# Nanobody swaps against the HTH-type transcriptional regulator RipA

The binder covers a surface of RipA, an HTH-type transcriptional regulator from Actinomycetota, that is built from strands near the N-terminus, a histidine-containing loop and an acidic patch where a helix meets a loop. The binder is a nanobody (VHH) of 125 residues. All structures and outcomes here are computed, with each effect inferred by comparing predicted interfaces, and none is measured.

Target sequence: MIVATFPMGPGSVFDWHAHPDHQLAWSSSGVLTVRSEDSTWVLPPTRALWIPAGVPHQTLSSGSATMQTLYVRPAGCPISWPAPTPVAASLLLAELIAYLDSDTLDAQRRARGEAVLADLLEPVGLATIELRMPAGEPARRVAQALRANPADKRTLADWGREVAASGRTLERAFLADTGVPFARWRTLLRLRAALPALAAGEPVGNVARHVGYESTSAFVAAFSRETGTTPAAHFRRRAGATDPDTSRPASD

Starting binder: QVQLQESGGGLVQAGGSLRLSCAASGRTERIFYMGWFRQAPGKEREFVATILLYMNITYYTDSVKGRFTISRDNAKNTVYLQMNSLKPDDTAVYYCAAGRNGYSDFSGEDRYDYWGQGTQVTVSS

A model of the two together, with the target as the first chain:
């Protein structure tokens, strides 16, 4: 395993790429966002992402972050997960990454540290709010406007007047292109837009208002329904029996 | 202790092509990016191109975009600079450079821990 450290200023991007090594993406400080073709993961220091070899991805930071990432050769690796998999970043995992980031570590101690690190990679649930954009106009223009301002409260009828289309035409386009009705699509957009601020530890009530909820309780209910955990608990470091998001993600 | 060995420099006519190579040897497992700088006579050394070895992401200075291509072999210990449509202004000593720790900006000389001896590229009109 090779540890690489990348300071990331606000708005930093490592653009779309793929490589033959497995990667454990993690930050010692700040929040990382990792995108694949159809998924987005928001990673505070309490979470890491295992990225299998050859999977195309993009890494971003909206704020300042320090990415400390591992590259792992597939040969001899005990982990064979077929898709990007969120894992708990325990304090022990964080210290092992720092331990392995040493030039003075002999090969036998390095091999033992690497084996322990592999044992610590425990899958956890993390909100991966998949959101497809409409392919065609005028629905794509509506979706782009909502992405820019998730709190926009305009109905499909209001949007229909704005883009010279019927609400029924827009509803059909959203369903056909994204796989979900407009109302659910907007809910998913708002919850996804909330993730970076929640990961940064912003107050849940403030986050709810920023993404267009009048009621904090309505936001908490929607978030819990879609992710299986509360906004307050979702990014908590300890993944244990009291954490409702301890279910393992689907693998294979 | 990393050593960088450049090769492939020489004399070429304007519009021609050259391919530079840089082989890294020694303790190379913690080299995360390799790139090229150049220094024309009487000028400061300037950034040309860099590749992130594990990410396979490339960066270019504007004056070489579309003409130069940086690439690596699968072993990640050798990088190439394919230089096409060469101009007299490309005449310089080309230096290979390598870095151990990541940065978000790879264009600064201070980002690189190891340097080659340089190879002369001369483009005649």
């Amino acid at each position: 395993m090779i540890v690489a450290t990348f300071p990331m200023g606000p708005g930093s991007v490592f653009d779309w790429h793929a490589h033959p090594d497995h990667q454990l993406a993690w930050s010692s400080s700040g929040v990382l966002t990792v995108r694949s073709e159809d998924s987005t993961w928001v990673l505070p220091p309490t979470r890491a992402l295992w990225i299998p070899a050859g999977v195309p991805h993009q890494t971003l930071s909206s704020g300042s972050a320090t990415m400390q990432t591992l590259y792992v050769r597939p040969a001899g690796c005990p982990i064979s997960w077929p898709a990007p998999t969120p894992v708990a970043a325990s304090l022990l995992l964080a210290e092992l990454i720092a331990y392995l980031d040493s030039d003075t570590l002999d090969a036998q101690r390095r091999a033992r540290g690497e084996a322990v690190l592999a044992d610590l990679l425990e899958p956890v649930g993390l909100a991966t709010i998949e959101l497809r954009m409409p392919a065609g106009e005028p629905a794509r223009r509506v979706a782009q406007a909502l992405r820019a301002n998730p709190a926009d409260k305009r109905t499909l009828a209001d949007w229909g007047r704005e883009v010279a289309a019927s609400g029924r035409t827009l509803e059909r386009a959203f369903l056909a292109d994204t796989g979900v009705p407009f109302a659910r699509w907007r809910t998913l957009l708002r919850l996804r837009a909330a993730l970076p601020a929640l990961a940064a530890g912003e107050p849940v009530g403030n986050v709810a208002r920023h993404v267009g909820y009048e009621s904090t309780s309505a936001f908490v209910a929607a978030f819990s329904r879609e992710t299986g955990t509360t906004p307050a608990a979702h990014f908590r470091r300890r993944a244990g029996a009291t954490d409702p998001d301890t279910s393992r993600p689907a693998s294979d | 202790q990393v050593q960088l060995q450049e090769s492939g420099g020489g004399l070429v006519q304007a519009g021609g092509s050259l391919r530079l190579s840089c082989a890294a040897s020694g303790r190379t497992e913690r080299i995360f990016y390799m790139g090229w700088f150049r220094q024309a006579p009487g000028k400061e050394r300037e950034f040309v191109a860099t590749i992130l070895l594990y990410m396979n992401i490339t960066y270019y200075t504007d004056s070489v975009k579309g003409r130069f291509t940086i690439s690596r072999d699968n072993a990640k210990n050798t990088v190439y600079l394919q230089m096409n449509s060469l101009k007299p202004d490309d005449t310089a000593v080309y230096y290979c450079a390598a870095g151990r720790n990541g940065y978000s900006d790879f264009s600064g000389e201070d980002r690189y821990d190891y340097w080659g001896q340089g190879t002369q590229v001369t483009v005649s009109s």

Numbering runs sequentially along each chain, without an antibody numbering scheme. At the start, the binder's CDR1 lays Phe32 across target Ile2, Val3 and Ala4, while its Arg30 forms salt bridges with target Asp101 and Asp103. In CDR2, Leu52, Met55 and Ile57 gather around target Phe14, and Tyr54 rests against target Ile2 and Tyr71. In CDR3, Arg100 pairs with target Asp103, and Gly102 makes a backbone-to-backbone hydrogen bond with target Thr5.

Each mutant is made from the baseline, the best design up to that point, and compared with it. Swaps always refer to binder residues.

## p.Leu52Val/p.Met55Ile/p.Ile57Leu

The mutant p.Leu52Val/p.Met55Ile/p.Ile57Leu shows a loss in predicted affinity. All three original CDR2 side chains touch target Phe14. Met55 also reaches target Phe6 and His17, and Ile57 shares the His17 contact. The mutant cannot be placed reliably on the target, so its contacts are unknown. The swaps all preserve hydrophobic character, which suggests that shape matters in this cluster, but no single swap can be blamed. The starting design remains the baseline.

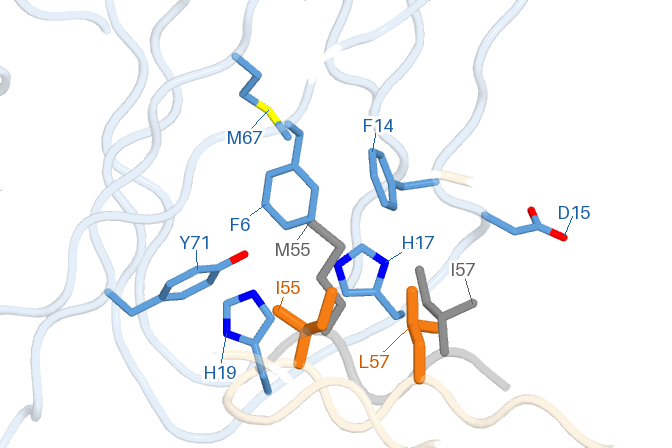
Close-up of p.Met55Ile and p.Ile57Leu near target Phe6, Phe14 and His17, with old side chains in gray, new ones in orange and target residues in blue. These views use one predicted model apiece and draw its polar contacts as dashes; a bond that most other predictions lack is treated as absent in the text.

## p.Arg100Leu

The swap p.Arg100Leu is worth a look because it is predicted to impair binding. Arg100 in CDR3 forms a salt bridge with target Asp103, and with leucine there the complex has no dependable predicted arrangement. A shorter, uncharged side chain cannot pair with a carboxylate and is probably a poor neighbour for this acidic patch. Arg100 stays.

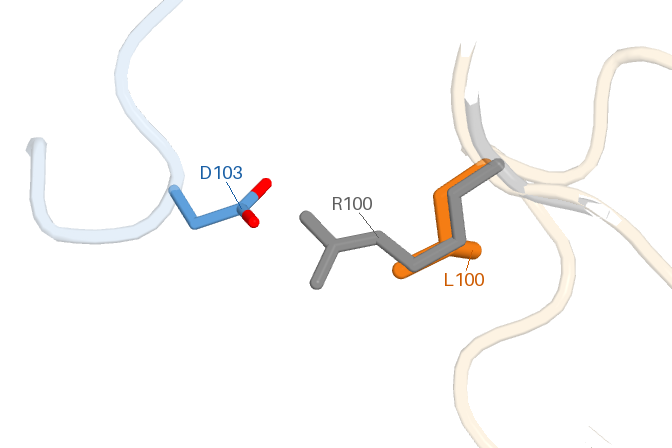
Close-up of p.Arg100Leu with target Asp103.

## p.Ile57Lys/p.Ser104Asp/p.Phe106Leu

The binder bearing p.Ile57Lys/p.Ser104Asp/p.Phe106Leu underperforms the baseline in the prediction. Ile57 lies against target Phe14 and His17, whereas the two CDR3 residues are marginal: Ser104 grazes target Pro7 and Ser12, and Phe106 brushes target Phe14. The mutant's placement is too uncertain to yield contacts. Putting a charge where a hydrocarbon meets two rings is a plausible cost, although this mutant does not isolate it. None of the swaps is kept.

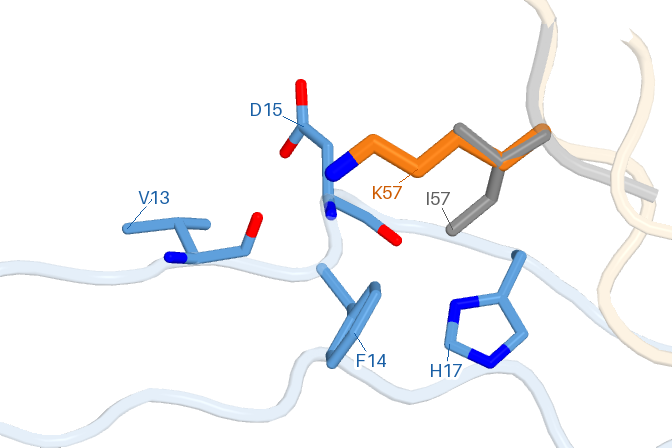
Close-up of p.Ile57Lys, laid onto the earlier design's pose, with target Val13, Phe14, Asp15 and His17.

## p.Phe32Ile

With p.Phe32Ile, predicted affinity rises. Phe32 in CDR1 spans target Ile2, Val3 and Ala4, while isoleucine keeps Ala4, gives up the other two and reaches target Phe6. The compact, branched side chain seems to fit this part of the strand better than a flat ring does, and it joins binder Met55 in covering Phe6. This mutant becomes the baseline.

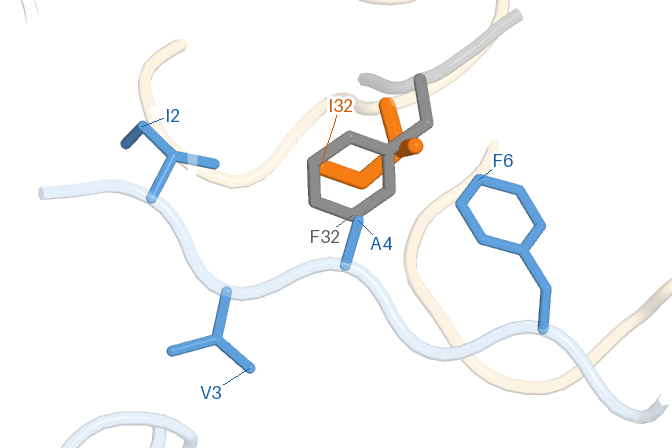
Close-up of p.Phe32Ile with target Ile2, Val3, Ala4 and Phe6.

## p.Glu29Arg

The swap p.Glu29Arg improves modelled binding. Glu29 in CDR1 makes only glancing contact with target Ile2. Arginine donates a hydrogen bond to the backbone of target Met1 and lies along target Ile2 and Arg110.

There are apparent costs. The new positive charge sits close to that of Arg110, binder Arg30 and Arg100 both lose their salt bridges to target Asp103, and Arg30 loses a hydrogen bond to the backbone of target Asp101. The grip on the target's N-terminus presumably outweighs these losses. Arg29 is carried forward.

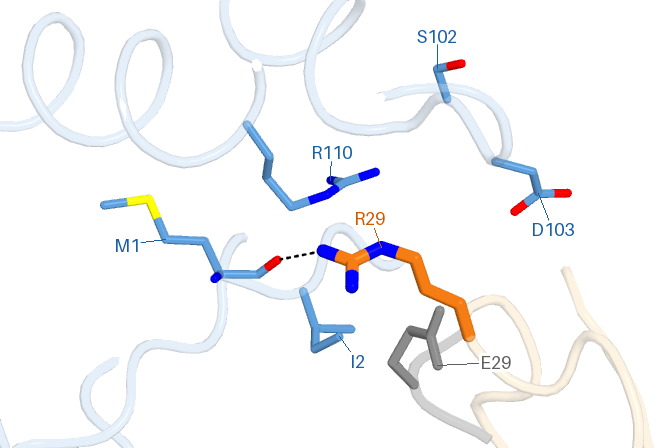
Close-up of p.Glu29Arg with target Met1, Ile2, Asp103 and Arg110.

## p.Asn56Asp/p.Ile57Tyr/p.Asn101Gly

The binder bearing p.Asn56Asp/p.Ile57Tyr/p.Asn101Gly is predicted to fall short of the baseline. Position 56 trades a faint contact with target Ala18 for one with Pro20, and position 101 only skims target Thr5 before and after. Tyr57 keeps target His17 but meets Asp15 in place of Phe14.

Elsewhere, binder Arg30 recovers its lost bonds, and binder Arg27 gains a hydrogen bond to the backbone of target Asp103. These gains do not rescue the mutant. Leaving Phe14 is a reasonable suspect, though the three swaps cannot be separated. The baseline is unchanged.

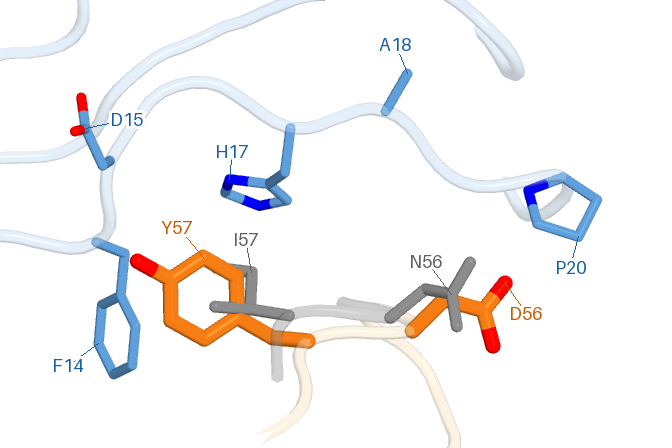
Close-up of p.Ile57Tyr and p.Asn56Asp with target Phe14, Asp15, His17, Ala18 and Pro20.

## p.Ile57Leu

On its own, p.Ile57Leu gives a gain in predicted affinity. Leucine touches the same target residues as isoleucine, Phe14 and His17, so the contacts do not explain the difference. Moving the branch one carbon outward may let it settle better against the rings. The result also suggests that the earlier triple mutant containing Leu57 suffered from its swaps at 52 or 55, or from the combination. Leu57 enters the baseline.

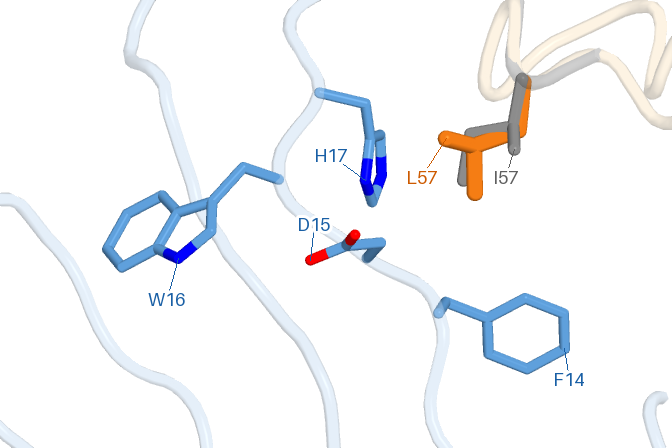
Close-up of p.Ile57Leu with target Phe14, Asp15, Trp16 and His17.

## p.Arg29Ser

The swap p.Arg29Ser is expected to weaken binding. Serine loses the hydrogen bond to target Met1 and the contact with target Arg110, retaining just a trace of contact with Ile2. The salt bridges from binder Arg30 and Arg100 to target Asp103 return, yet do not make up the difference. Since neutral serine and acidic glutamate both trail arginine, the benefit probably comes from arginine's reach and hydrogen bonding, beyond simply removing a negative charge. Arg29 is retained.

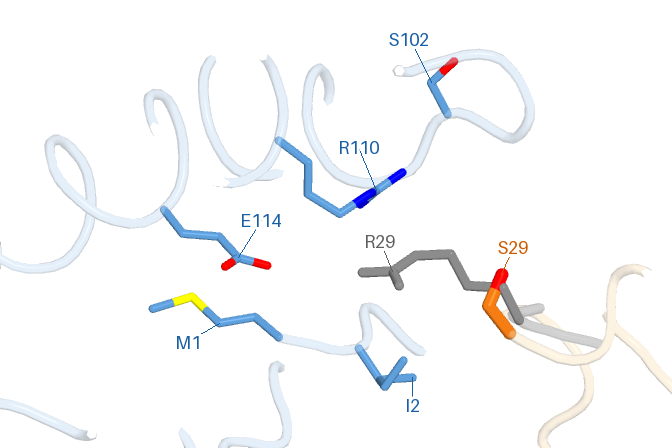
Close-up of p.Arg29Ser with target Met1, Ile2 and Arg110.

## p.Ser104Thr

The binder bearing p.Ser104Thr performs about like the baseline in the prediction. Ser104 sits at the fringe of the interface near target Pro7 and Ser12. Threonine, with its extra methyl group, makes fuller contact with Ser12 and reaches target Phe14. That added contact seems to count for little, and serine stays.

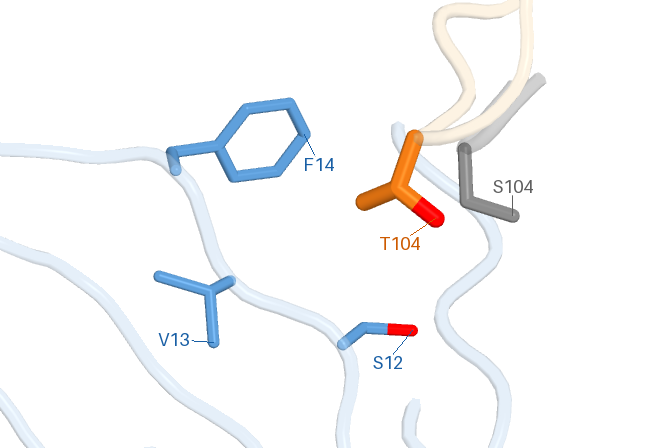
Close-up of p.Ser104Thr with target Ser12, Val13 and Phe14.

## p.Met55Phe

For p.Met55Phe, the predicted loss in affinity is large. Met55 nestles among target Phe6, Phe14 and His17, and replacing it leaves the binder without a convincing position on the target. Methionine is unbranched and flexible, so it can likely follow a space between rings that a rigid phenyl group cannot. The earlier mutant containing branched Ile55 is consistent with this reading, although it carries other swaps. Met55 remains.

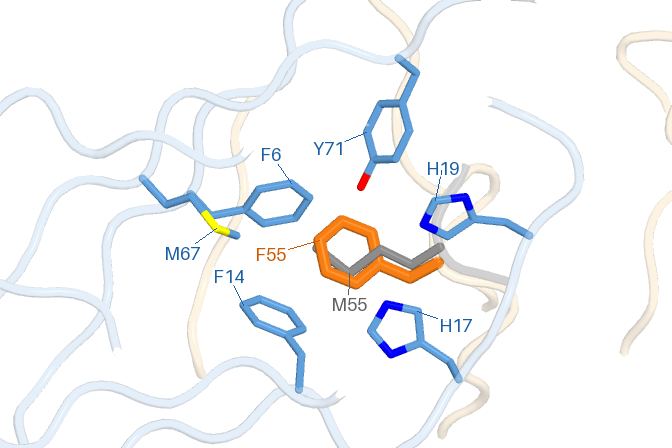
Close-up of p.Met55Phe with target Phe6, Phe14, His17, His19, Met67 and Tyr71.

## p.Asn101Lys

The swap p.Asn101Lys impairs predicted binding. Asn101 in CDR3 hardly reaches target Thr5, while lysine lies firmly against it. The contacts do not account for the loss, and they show that touching more of the target need not help. The baseline keeps asparagine.

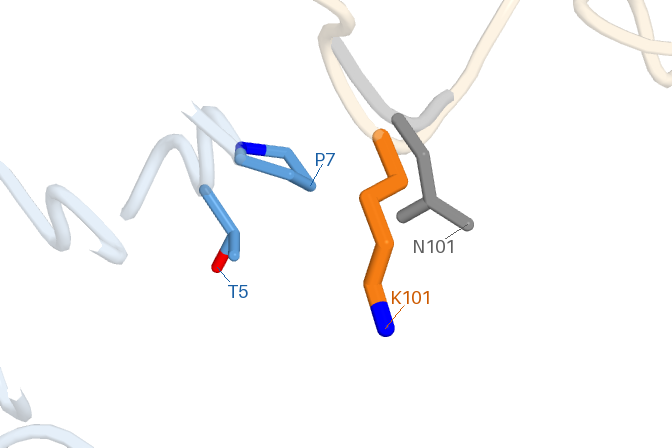
Close-up of p.Asn101Lys with target Thr5 and Pro7.

## p.Tyr54Pro

The binder bearing p.Tyr54Pro falls far below the baseline in the prediction. Tyr54 spans target Ile2 and Tyr71, but proline touches only Tyr71. Binder Arg29 also loses its contact with Ile2, so that target residue is deprived of two partners. A regained salt bridge between binder Arg30 and target Asp103 does not compensate. Proline also restricts the backbone and may disturb CDR2 right beside Met55. The swap is dropped.

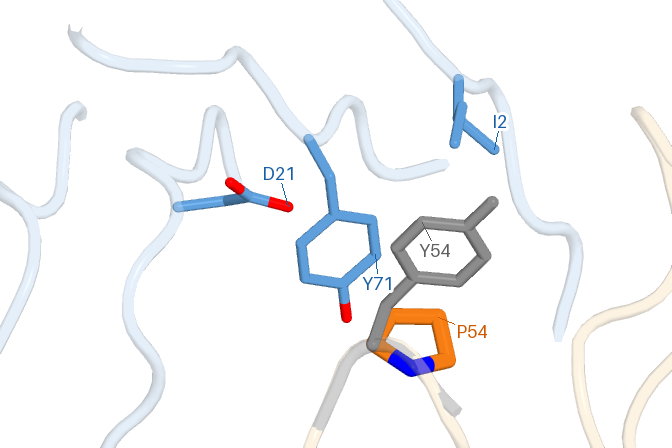
Close-up of p.Tyr54Pro with target Ile2, Asp21 and Tyr71.

## p.Ser104Asp

The mutant p.Ser104Asp is roughly level with the baseline in predicted affinity. Aspartate replaces serine's light contacts near target Pro7 and Ser12 with a hydrogen bond to Ser12. At the edge of an interface, such a bond may do little more than replace one made with water. Together with the threonine result, this marks position 104 as tolerant and makes Asp104 an unlikely sole cause of the earlier triple mutant's loss. Ser104 is kept.

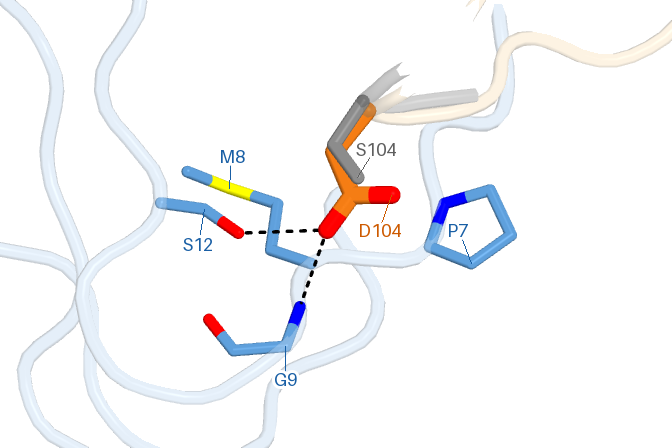
Close-up of p.Ser104Asp with target Pro7, Met8, Gly9 and Ser12.

## p.Tyr54Met

The swap p.Tyr54Met reduces modelled binding. Like proline, methionine holds on to target Tyr71 and loses Ile2, though the penalty is smaller. Methionine imposes no unusual backbone constraint, so the shared loss suggests that tyrosine's broad ring is valuable for covering both target residues at once. Tyr54 stays in the baseline.

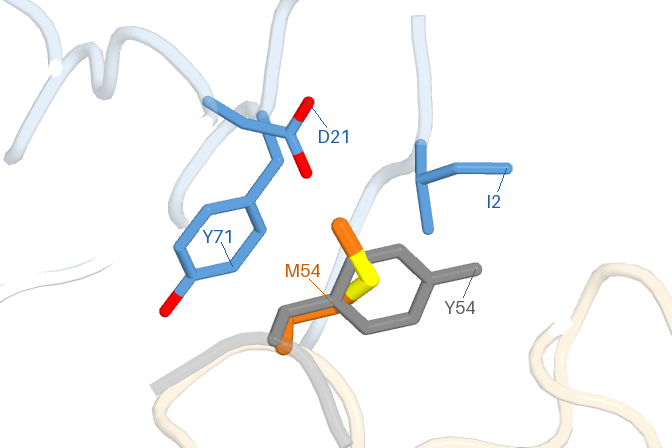
Close-up of p.Tyr54Met with target Ile2, Asp21 and Tyr71.

## p.Ile32Leu

The binder bearing p.Ile32Leu is predicted to bind less well than the baseline. Ile32 touches target Ala4 and Phe6, whereas leucine touches only Ala4. Of the three side chains tried here, only isoleucine reaches Phe6, which is the likeliest reason it leads. The same exchange helps at position 57, so the choice between these isomers appears to depend on local shape. Ile32 is retained.

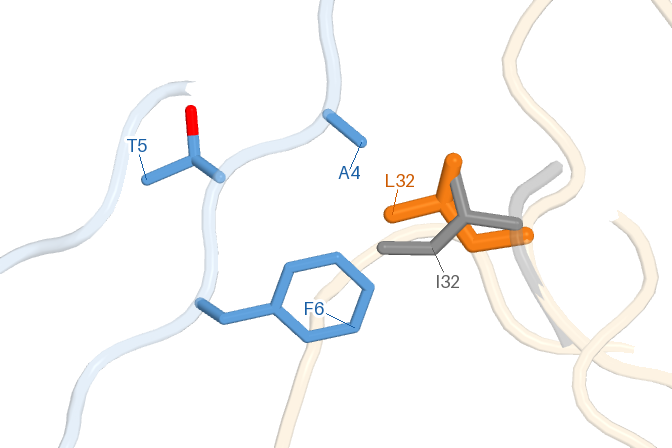
Close-up of p.Ile32Leu with target Ala4, Thr5 and Phe6.

## p.Arg30Lys/p.Asn56Gly/p.Asn101Lys

The mutant p.Arg30Lys/p.Asn56Gly/p.Asn101Lys gains in predicted affinity. Lys30 preserves arginine's salt bridge to target Asp101 and its contact with Asp103. Gly56 gives up a faint contact with target Ala18 and has no consistent partner. Lys101 rests against target Pro7, whereas the same swap made alone meets Thr5. Elsewhere, binder Tyr103 also gains contact with Pro7, and binder Arg100 recovers its salt bridge to target Asp103.

Because p.Asn101Lys is unfavorable alone, either its effect depends on the other swaps or they outweigh it. A small shift of CDR3 could explain the new contacts, but no one swap can take the credit. All three are carried forward.

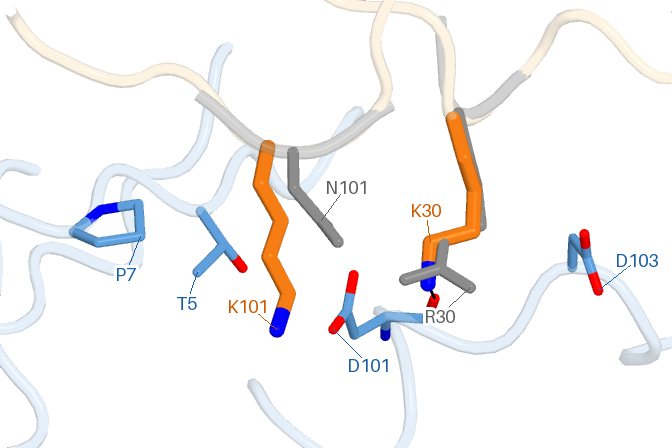
Close-up of p.Arg30Lys and p.Asn101Lys with target Thr5, Pro7, Asp101 and Asp103.

## The resulting design

The best design overall carries p.Glu29Arg/p.Arg30Lys/p.Phe32Ile/p.Asn56Gly/p.Ile57Leu/p.Asn101Lys. It is predicted to be far better than the starting binder, and its interface is modelled with confidence.

Final binder: QVQLQESGGGLVQAGGSLRLSCAASGRTRKIIYMGWFRQAPGKEREFVATILLYMGLTYYTDSVKGRFTISRDNAKNTVYLQMNSLKPDDTAVYYCAAGRKGYSDFSGEDRYDYWGQGTQVTVSS

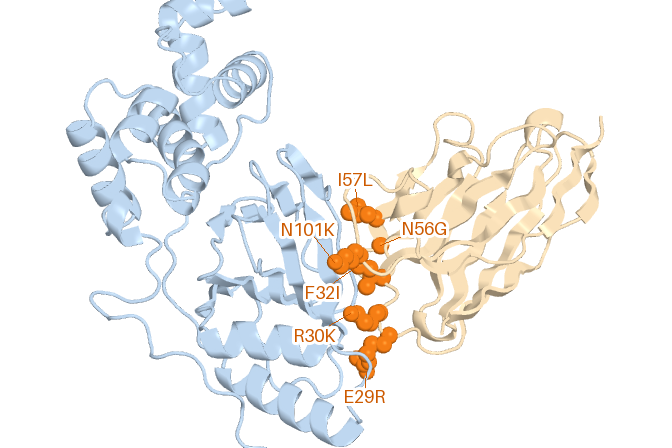
The whole final complex, with the target in pale blue, the binder in pale orange and the side chains that differ from the start as orange spheres.

## What RipA wants from a binder

The predictions favor closely fitted nonpolar side chains against target Phe6, Phe14 and His17: flexible methionine at binder position 55, leucine at 57 and isoleucine at 32. Leu52 completes this cluster, though it is never varied alone. At the target's N-terminus, they favor tyrosine at 54 to span Ile2 and Tyr71, and arginine at 29 to reach Ile2 and the Met1 backbone, even with target Arg110 nearby.

Facing target Asp101 and Asp103, the favored design has positive side chains at 30 and 100, and its Arg27 bonds to the Asp103 backbone. In CDR3, Gly102 keeps its backbone bond to target Thr5, while Lys101 and Tyr103 cover target Pro7. Lys101 is supported only in company with Lys30 and Gly56. Position 104 accepts serine, threonine or aspartate about equally.

The predictions argue most strongly against phenylalanine at 55 and proline at 54. They also disfavor methionine at 54, leucine at 32 or 100, and serine or glutamate at 29, with less direct evidence against lysine or tyrosine at 57. Extra salt bridges to target Asp103 do not appear to repay lost contact with Ile2 or Phe14.